Reshaping an antibody interface with the RimM PRC barrel

The surface our antibody covers is a patch of hydrophobic side chains on beta strands, bordered by a small loop, polar residues and an acidic, aromatic tail. It belongs to the PRC barrel domain of the ribosome maturation factor RimM from Chromobacterium violaceum. Every structure and binding change here is computed, and none is measured in the lab.

Here is the target: DGEYYWADLIGLSVVNQQGETLGKVDSLLETGANDVLVVKGGDGQQRLIPFVDQYVLEVVPAEGRILVDWGLDY

And here is our starting antibody Fv: VH: QVQLVQSGAEVKKPGASVKVSCKGSGYTFTRHFLHWVRQAPGQRLEWIGEINPYNGNTYYNQKFKGRVTLTVDISASTAYMELSSLRSEDTAVYYCARLVFGDHSGKAFDVWGQGTLVTVSS VL: DVVMTQSPLSLPVTPGEPASISCRSSQSVEHLPGLNLLNWYLQKPGQSPQLLIYGASNRYSGVPDRFSGSGSGTDFTLKISRVEAEDVGVYYCMQVLQAPYTFGQGTKVEIK

Predicted structure:
Amino acid sequence: DGEYYWADLIGLSVVNQQGETLGKVDSLLETGANDVLVVKGGDGQQRLIPFVDQYVLEVVPAEGRILVDWGLDY
Amino acid sequence: QVQLVQSGAEVKKPGASVKVSCKGSGYTFTRHFLHWVRQAPGQRLEWIGEINPYNGNTYYNQKFKGRVTLTVDISASTAYMELSSLRSEDTAVYYCARLVFGDHSGKAFDVWGQGTLVTVSS
Amino acid sequence: DVVMTQSPLSLPVTPGEPASISCRSSQSVEHLPGLNLLNWYLQKPGQSPQLLIYGASNRYSGVPDRFSGSGSGTDFTLKISRVEAEDVGVYYCMQVLQAPYTFGQGTKVEIK
């Protein structure tokens, strides 16, 4: 129903609508209203992406990926 | 160009309610969480809560539980904070602030409203 | 709640001299190595707060390079290499790791 265990998200590849890979989910940050994906890129950069429908468009654990509306330079 | 403009000062009696507005401009209103923070005279800043304008989801500082309600009107690009059962210690300047996330930013309030003084006189 | 403690609370400075402000948290605000969810704000007289430093050490866009932040875990420092008249106001550290988000008491910087 759209709910996921945190463990199921760790390690998934995070890609945006432009096909750019932002990194892999390294952890989740619990902030109150919504969880935040901590995405670690190949360059060692850590990106914080709110885990909400407006930004996380599709979670496909079987394909090892999460599709997001997020840019590389946010 | 990004702005948060708040409604004007309010004077209230104990037990009343106040509703402060915060209108965002210069950015896509639904892409950023809004937070509310207050500052009583001579005291530190105090976080009240947050709202996601996209879906209306909220989270409140438990200190204000049962007394605060955050809402948005997406069509007006405006957020509202309503605080009920006012007490003299609620006298403060109330701010709205925009939250940003990013690979270089972590998360932070990058733009604040000008503040709204609420005076609760006993 | 994470308690944020600043030192000193009042800091009179001579223009052109350095200033240093300490911020301690009652528990770590480091989520992962290198990801310290600690911000610094300046509230100039009569104004709302403005962001200076995010993630402990990153200057926000437009903030002069005389401002620098450092530290990790529970112990953080904001430095102003040479204080200017426009730097007067109250400086706050803020943790954004976990709700309720909390601020330090503030450090009032003023020209003596």

Numbering runs sequentially along each chain. I label antibody residues heavy or light; all others belong to the target. At the outset, heavy F101 rests against target V36, L48, P50 and W70, heavy R31 forms a salt bridge with D69, and CDR-L1 covers L29 and V38. Heavy E50, heavy Y59 and light Y101 meet the loop from T31 to N34. Each candidate is built from, and compared with, the best design so far, which I call the reference.

1. If you make heavy D103S, predicted binding goes up. The aspartate in CDR-H3 only grazes the target, around R47 and the tail, whereas the serine hydrogen-bonds to the backbone of Y74, partly through its own backbone. Removing a negative charge near target D73 probably lets the loop settle closer. This becomes the reference.

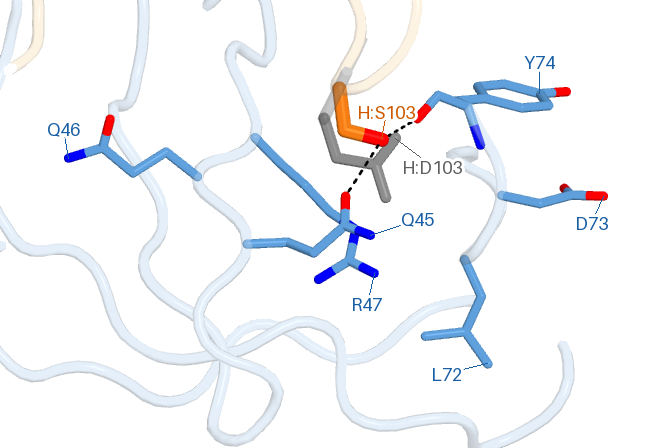
Heavy D103S near target R47, D73 and Y74, with the old side chain gray, the new one orange and target residues blue. Throughout, dashed lines are the polar contacts of just the one model drawn; only those that persist from model to model count as bonds in the text.

2. The sequence containing heavy K107I is predicted to bind much more tightly. The lysine, also in CDR-H3, scarcely reaches T31 and L48. Isoleucine sits against L48, and light L35 now joins it there. A branched hydrocarbon plausibly suits this greasy patch better than a charge that is costly to bury. We carry it forward.

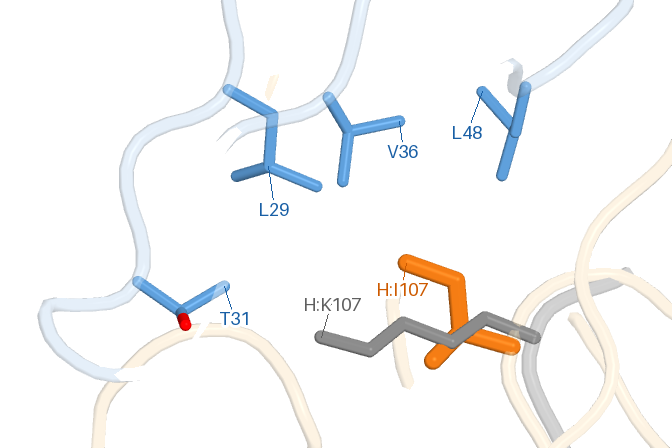
Heavy K107I with target L29, T31, V36 and L48.

3. For heavy R31I + heavy Y54I + light L35H + light A99R, the computed outcome against the reference is a large loss. Previously, heavy R31 held Y55 and D69, heavy Y54 touched D53 and Q54, light L35 covered V38 and L48, and light A99 met T31 and A33. The candidate cannot be placed reliably, so its contacts are unknown. Losing the salt bridge may matter, but we cannot single out a replacement. The reference stands.

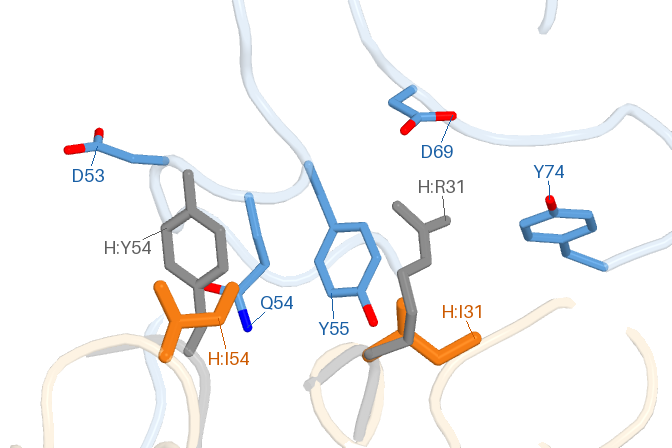
Heavy R31I + heavy Y54I, laid onto the earlier design's pose, with target D53, Q54, Y55 and D69.

4. Now heavy V100I alters the binder, and its modelled grip stays about as it was. Neither side chain makes lasting contact with the target from this CDR-H3 position, so the extra carbon seems to have little to offer. We keep valine.

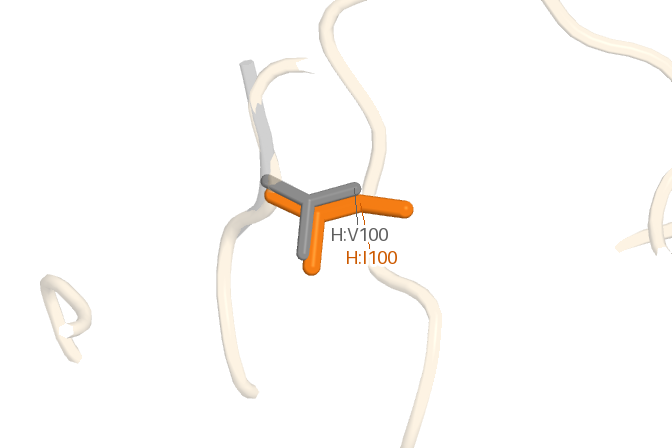
Heavy V100I, with no target residue close enough to draw.

5. The heavy N57D + heavy S103P + heavy H104Y + light Y101W mutant is expected to bind less avidly than the reference. Heavy Y104 gains packing and a hydrogen bond at Q45, while heavy position 57 remains without steady contact. But proline, which has no backbone NH or hydroxyl, merely leans on Y74, and tryptophan touches T31 without the old hydrogen bonds to T31 and N34. Those losses may outweigh the gain, though the effects cannot be separated. We keep none of them.

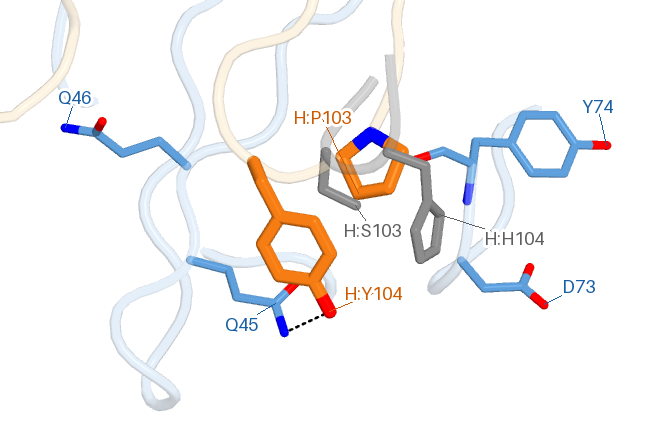
Heavy H104Y + heavy S103P, with the old binder laid onto the new pose, beside target Q45, Q46, D73 and Y74.

6. Heavy Y59F, and the predicted call: no real difference. Either ring lies against G32 and A33 from CDR-H2, suggesting that the hydroxyl contributes little. Tyrosine stays.

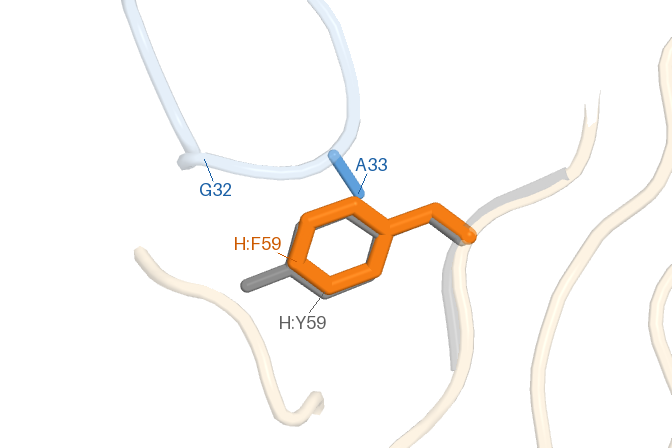
Heavy Y59F beside target G32 and A33.

7. Make heavy Y54S + heavy H104K + heavy F109Y + light L32T, and computed binding rises. Heavy S54 keeps the contact with Q54 but gives up D53, light T32 only skims S27 where leucine packed, and heavy position 109 has no steady contact either way. Heavy K104 brushes D73, where histidine brushed Q45 and Y74, so charge attraction might help. The contacts do not really explain the gain, and credit belongs to the set, which becomes our reference.

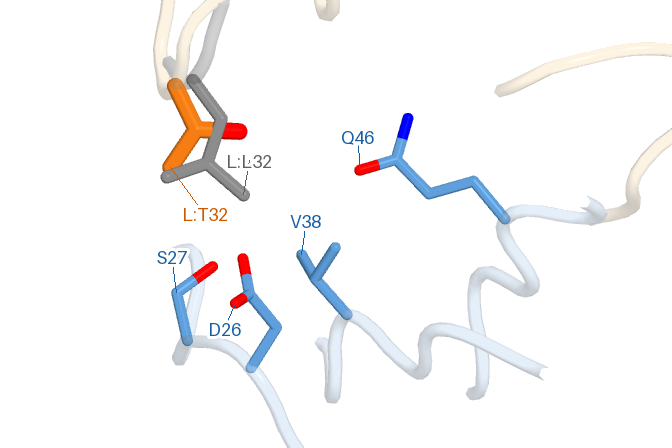
Light L32T with target D26, S27, V38 and Q46.

8. The sequence carrying light V96R is modelled as binding far more loosely. Both residues make only glancing contact with T31 from CDR-L3. Nearby, however, light Y101 loses A33 and its hydrogen bond to N34, and heavy E50 slips off A33. The long, charged arginine may disturb this arrangement more than new contacts elsewhere can repay. We retain valine.

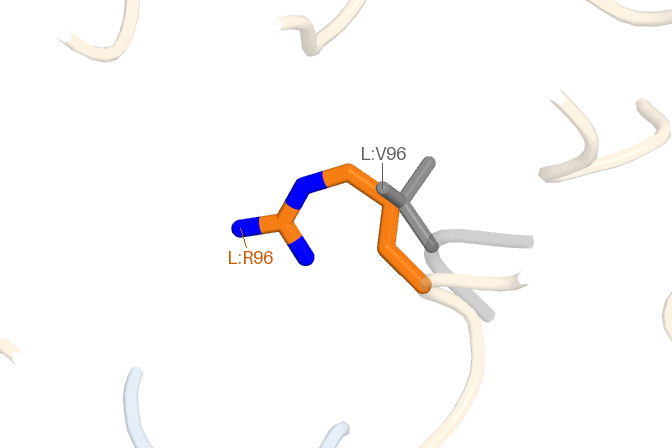
Light V96R, with no target residue near enough to show.

9. For heavy F101Y, the predicted result relative to the reference is a loss. The ring still meets V36, P50 and W70, but its added hydroxyl may be poorly accommodated in these hydrophobic surroundings. Although hydrogen bonds to Q54 appear elsewhere, heavy E50 loses A33, and light Y101 loses A33 and N34. Phenylalanine stays.

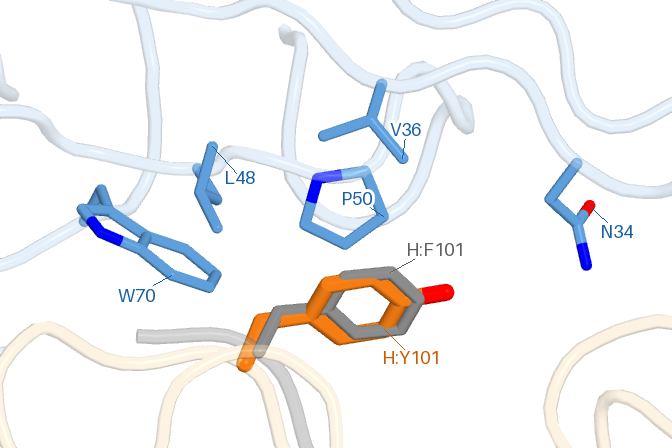
Heavy F101Y among target N34, V36, L48, P50 and W70.

10. We alter the binder with light Y101K, and its predicted grip loosens sharply. This CDR-L3 tyrosine lies against T31 and A33 and hydrogen-bonds to T31 and N34. Lysine manages only a bond to the T31 backbone, and heavy E50 and light A99 lose their hydrogen bonds to the same loop. The ring apparently helps organize its neighbours, and we keep it.

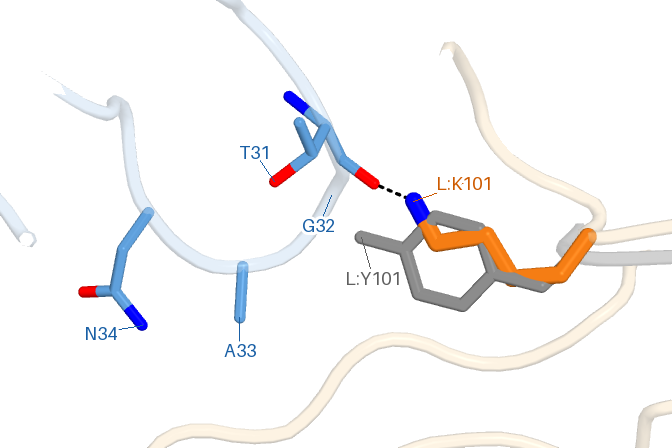
Light Y101K beside target T31, G32, A33 and N34.

11. The heavy G102L mutant is expected to bind less avidly than the reference. Glycine lightly touches L48 and Y74; leucine, for all its bulk, just grazes Y74. Other CDR-H3 residues gain contacts with Q46 and L48, but heavy S103 loses a hydrogen bond to the Y74 backbone. Perhaps glycine permits a loop shape that leucine cannot. The reference is unchanged.

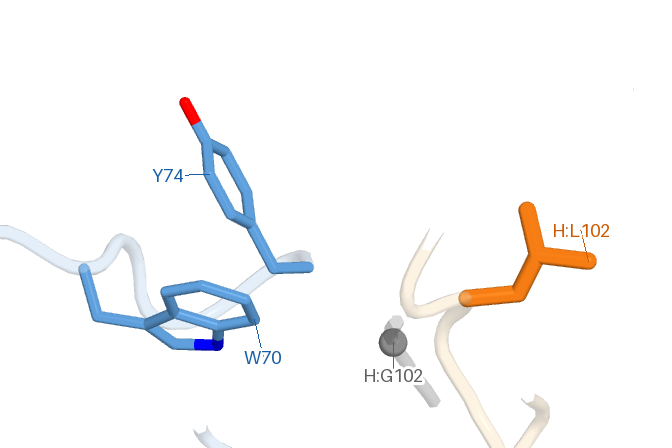
Heavy G102L with target W70 and Y74.

12. Heavy E50L, and the computed call: much worse. The CDR-H2 glutamate fits against A33 and hydrogen-bonds to N34, while leucine hardly reaches either. Light Y101 also loses its hold on both. This suggests that the N34 amide needs a polar partner here, so glutamate remains.

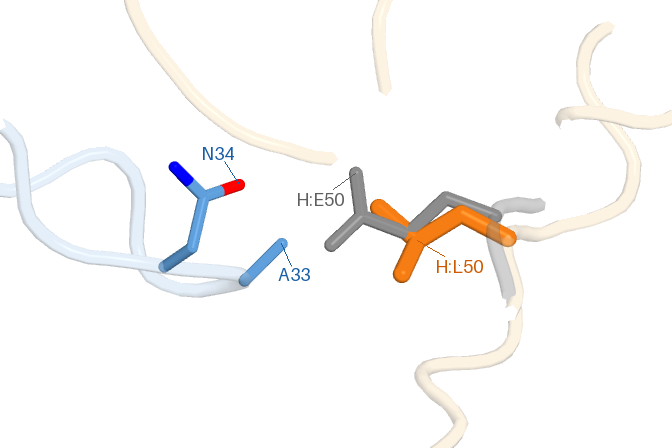
Heavy E50L beside target A33 and N34.

13. If you make heavy S54H, predicted binding essentially stays put. Histidine rests against Q54, as serine does and tyrosine did earlier, so this CDR-H2 position appears tolerant of size. We continue with serine.

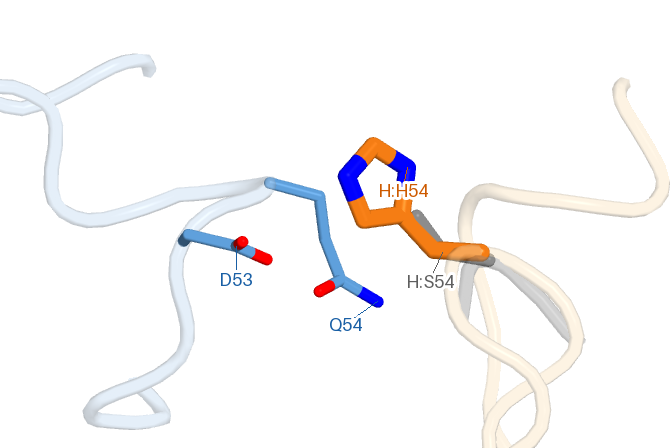
Heavy S54H near target D53 and Q54.

14. The sequence containing heavy F101Y + heavy G106N + light H31Y + light L35Y is predicted to bind more loosely. Light Y31 gives up S27 while adding V38, L48 and a hydrogen bond to Q46, and light Y35 trades V38 for Q46. Heavy Y101 loses V36, and heavy N106, like glycine, only skims L48. Elsewhere, light L37 leaves L29 and light Y101 leaves T31. Heavy F101Y was unfavorable alone and may contribute, but the others' shares are unknown. We set this candidate aside.

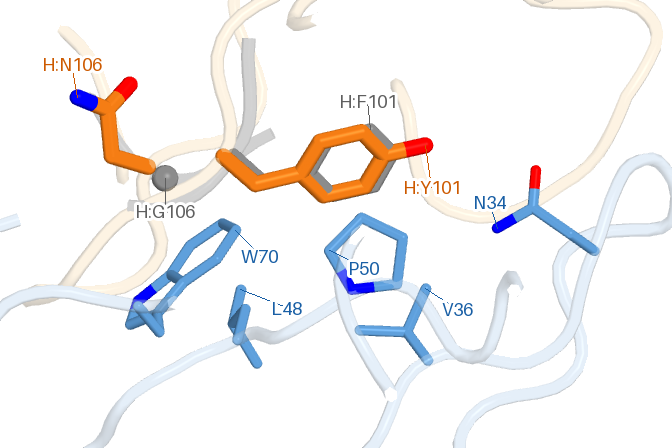
Heavy F101Y + heavy G106N with target N34, V36, L48, P50 and W70.

15. Light V96T alters the binder, leaving its modelled grip much the same. Threonine resembles valine in shape and likewise just brushes T31. Recalling arginine, I infer that this position accepts modest polarity but struggles with bulk or charge. We keep valine.

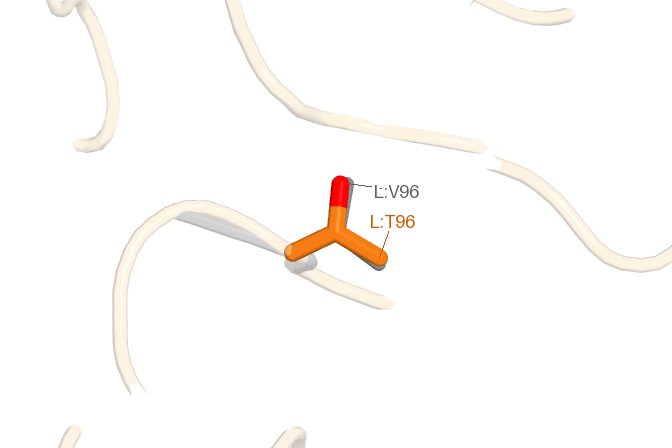
Light V96T, with no target residue within drawing range.

The best design overall is therefore candidate 7, carrying heavy Y54S + heavy D103S + heavy H104K + heavy K107I + heavy F109Y + light L32T. It is predicted to bind far better than the start, with a confidently modelled interface.

Here is its sequence: VH: QVQLVQSGAEVKKPGASVKVSCKGSGYTFTRHFLHWVRQAPGQRLEWIGEINPSNGNTYYNQKFKGRVTLTVDISASTAYMELSSLRSEDTAVYYCARLVFGSKSGIAYDVWGQGTLVTVSS VL: DVVMTQSPLSLPVTPGEPASISCRSSQSVEHTPGLNLLNWYLQKPGQSPQLLIYGASNRYSGVPDRFSGSGSGTDFTLKISRVEAEDVGVYYCMQVLQAPYTFGQGTKVEIK

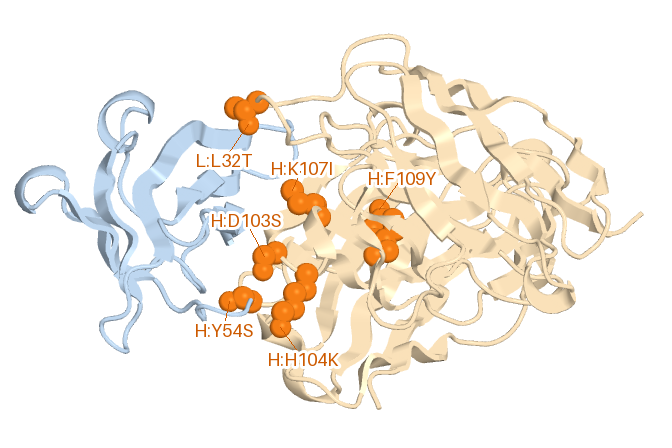
The final complex, with the target pale blue, the binder pale orange and side chains that differ from the start as orange spheres.

So what does this target want? Over its hydrophobic patch, the predictions favor nonpolar partners: isoleucine at heavy 107 against L48, and phenylalanine at heavy 101 against V36, P50 and W70. Along the tail, they favor a small, neutral serine at heavy 103 bonding to the Y74 backbone, with glycine at heavy 102. At the T31 to N34 loop, they favor side chains that both pack and hydrogen-bond, namely heavy E50 and light Y101. The heavy R31 salt bridge and the CDR-L1 contacts with L29 and V38 persist in the best design, though they are never probed alone.

The predictions leave some freedom at heavy 54, and for conservative replacements at heavy 59, heavy 100 and light 96. They disfavor aspartate beside the acidic tail, lysine or an added hydroxyl over the hydrophobic patch, arginine at light 96, and replacements that sacrifice the hydrogen bonds to target N34.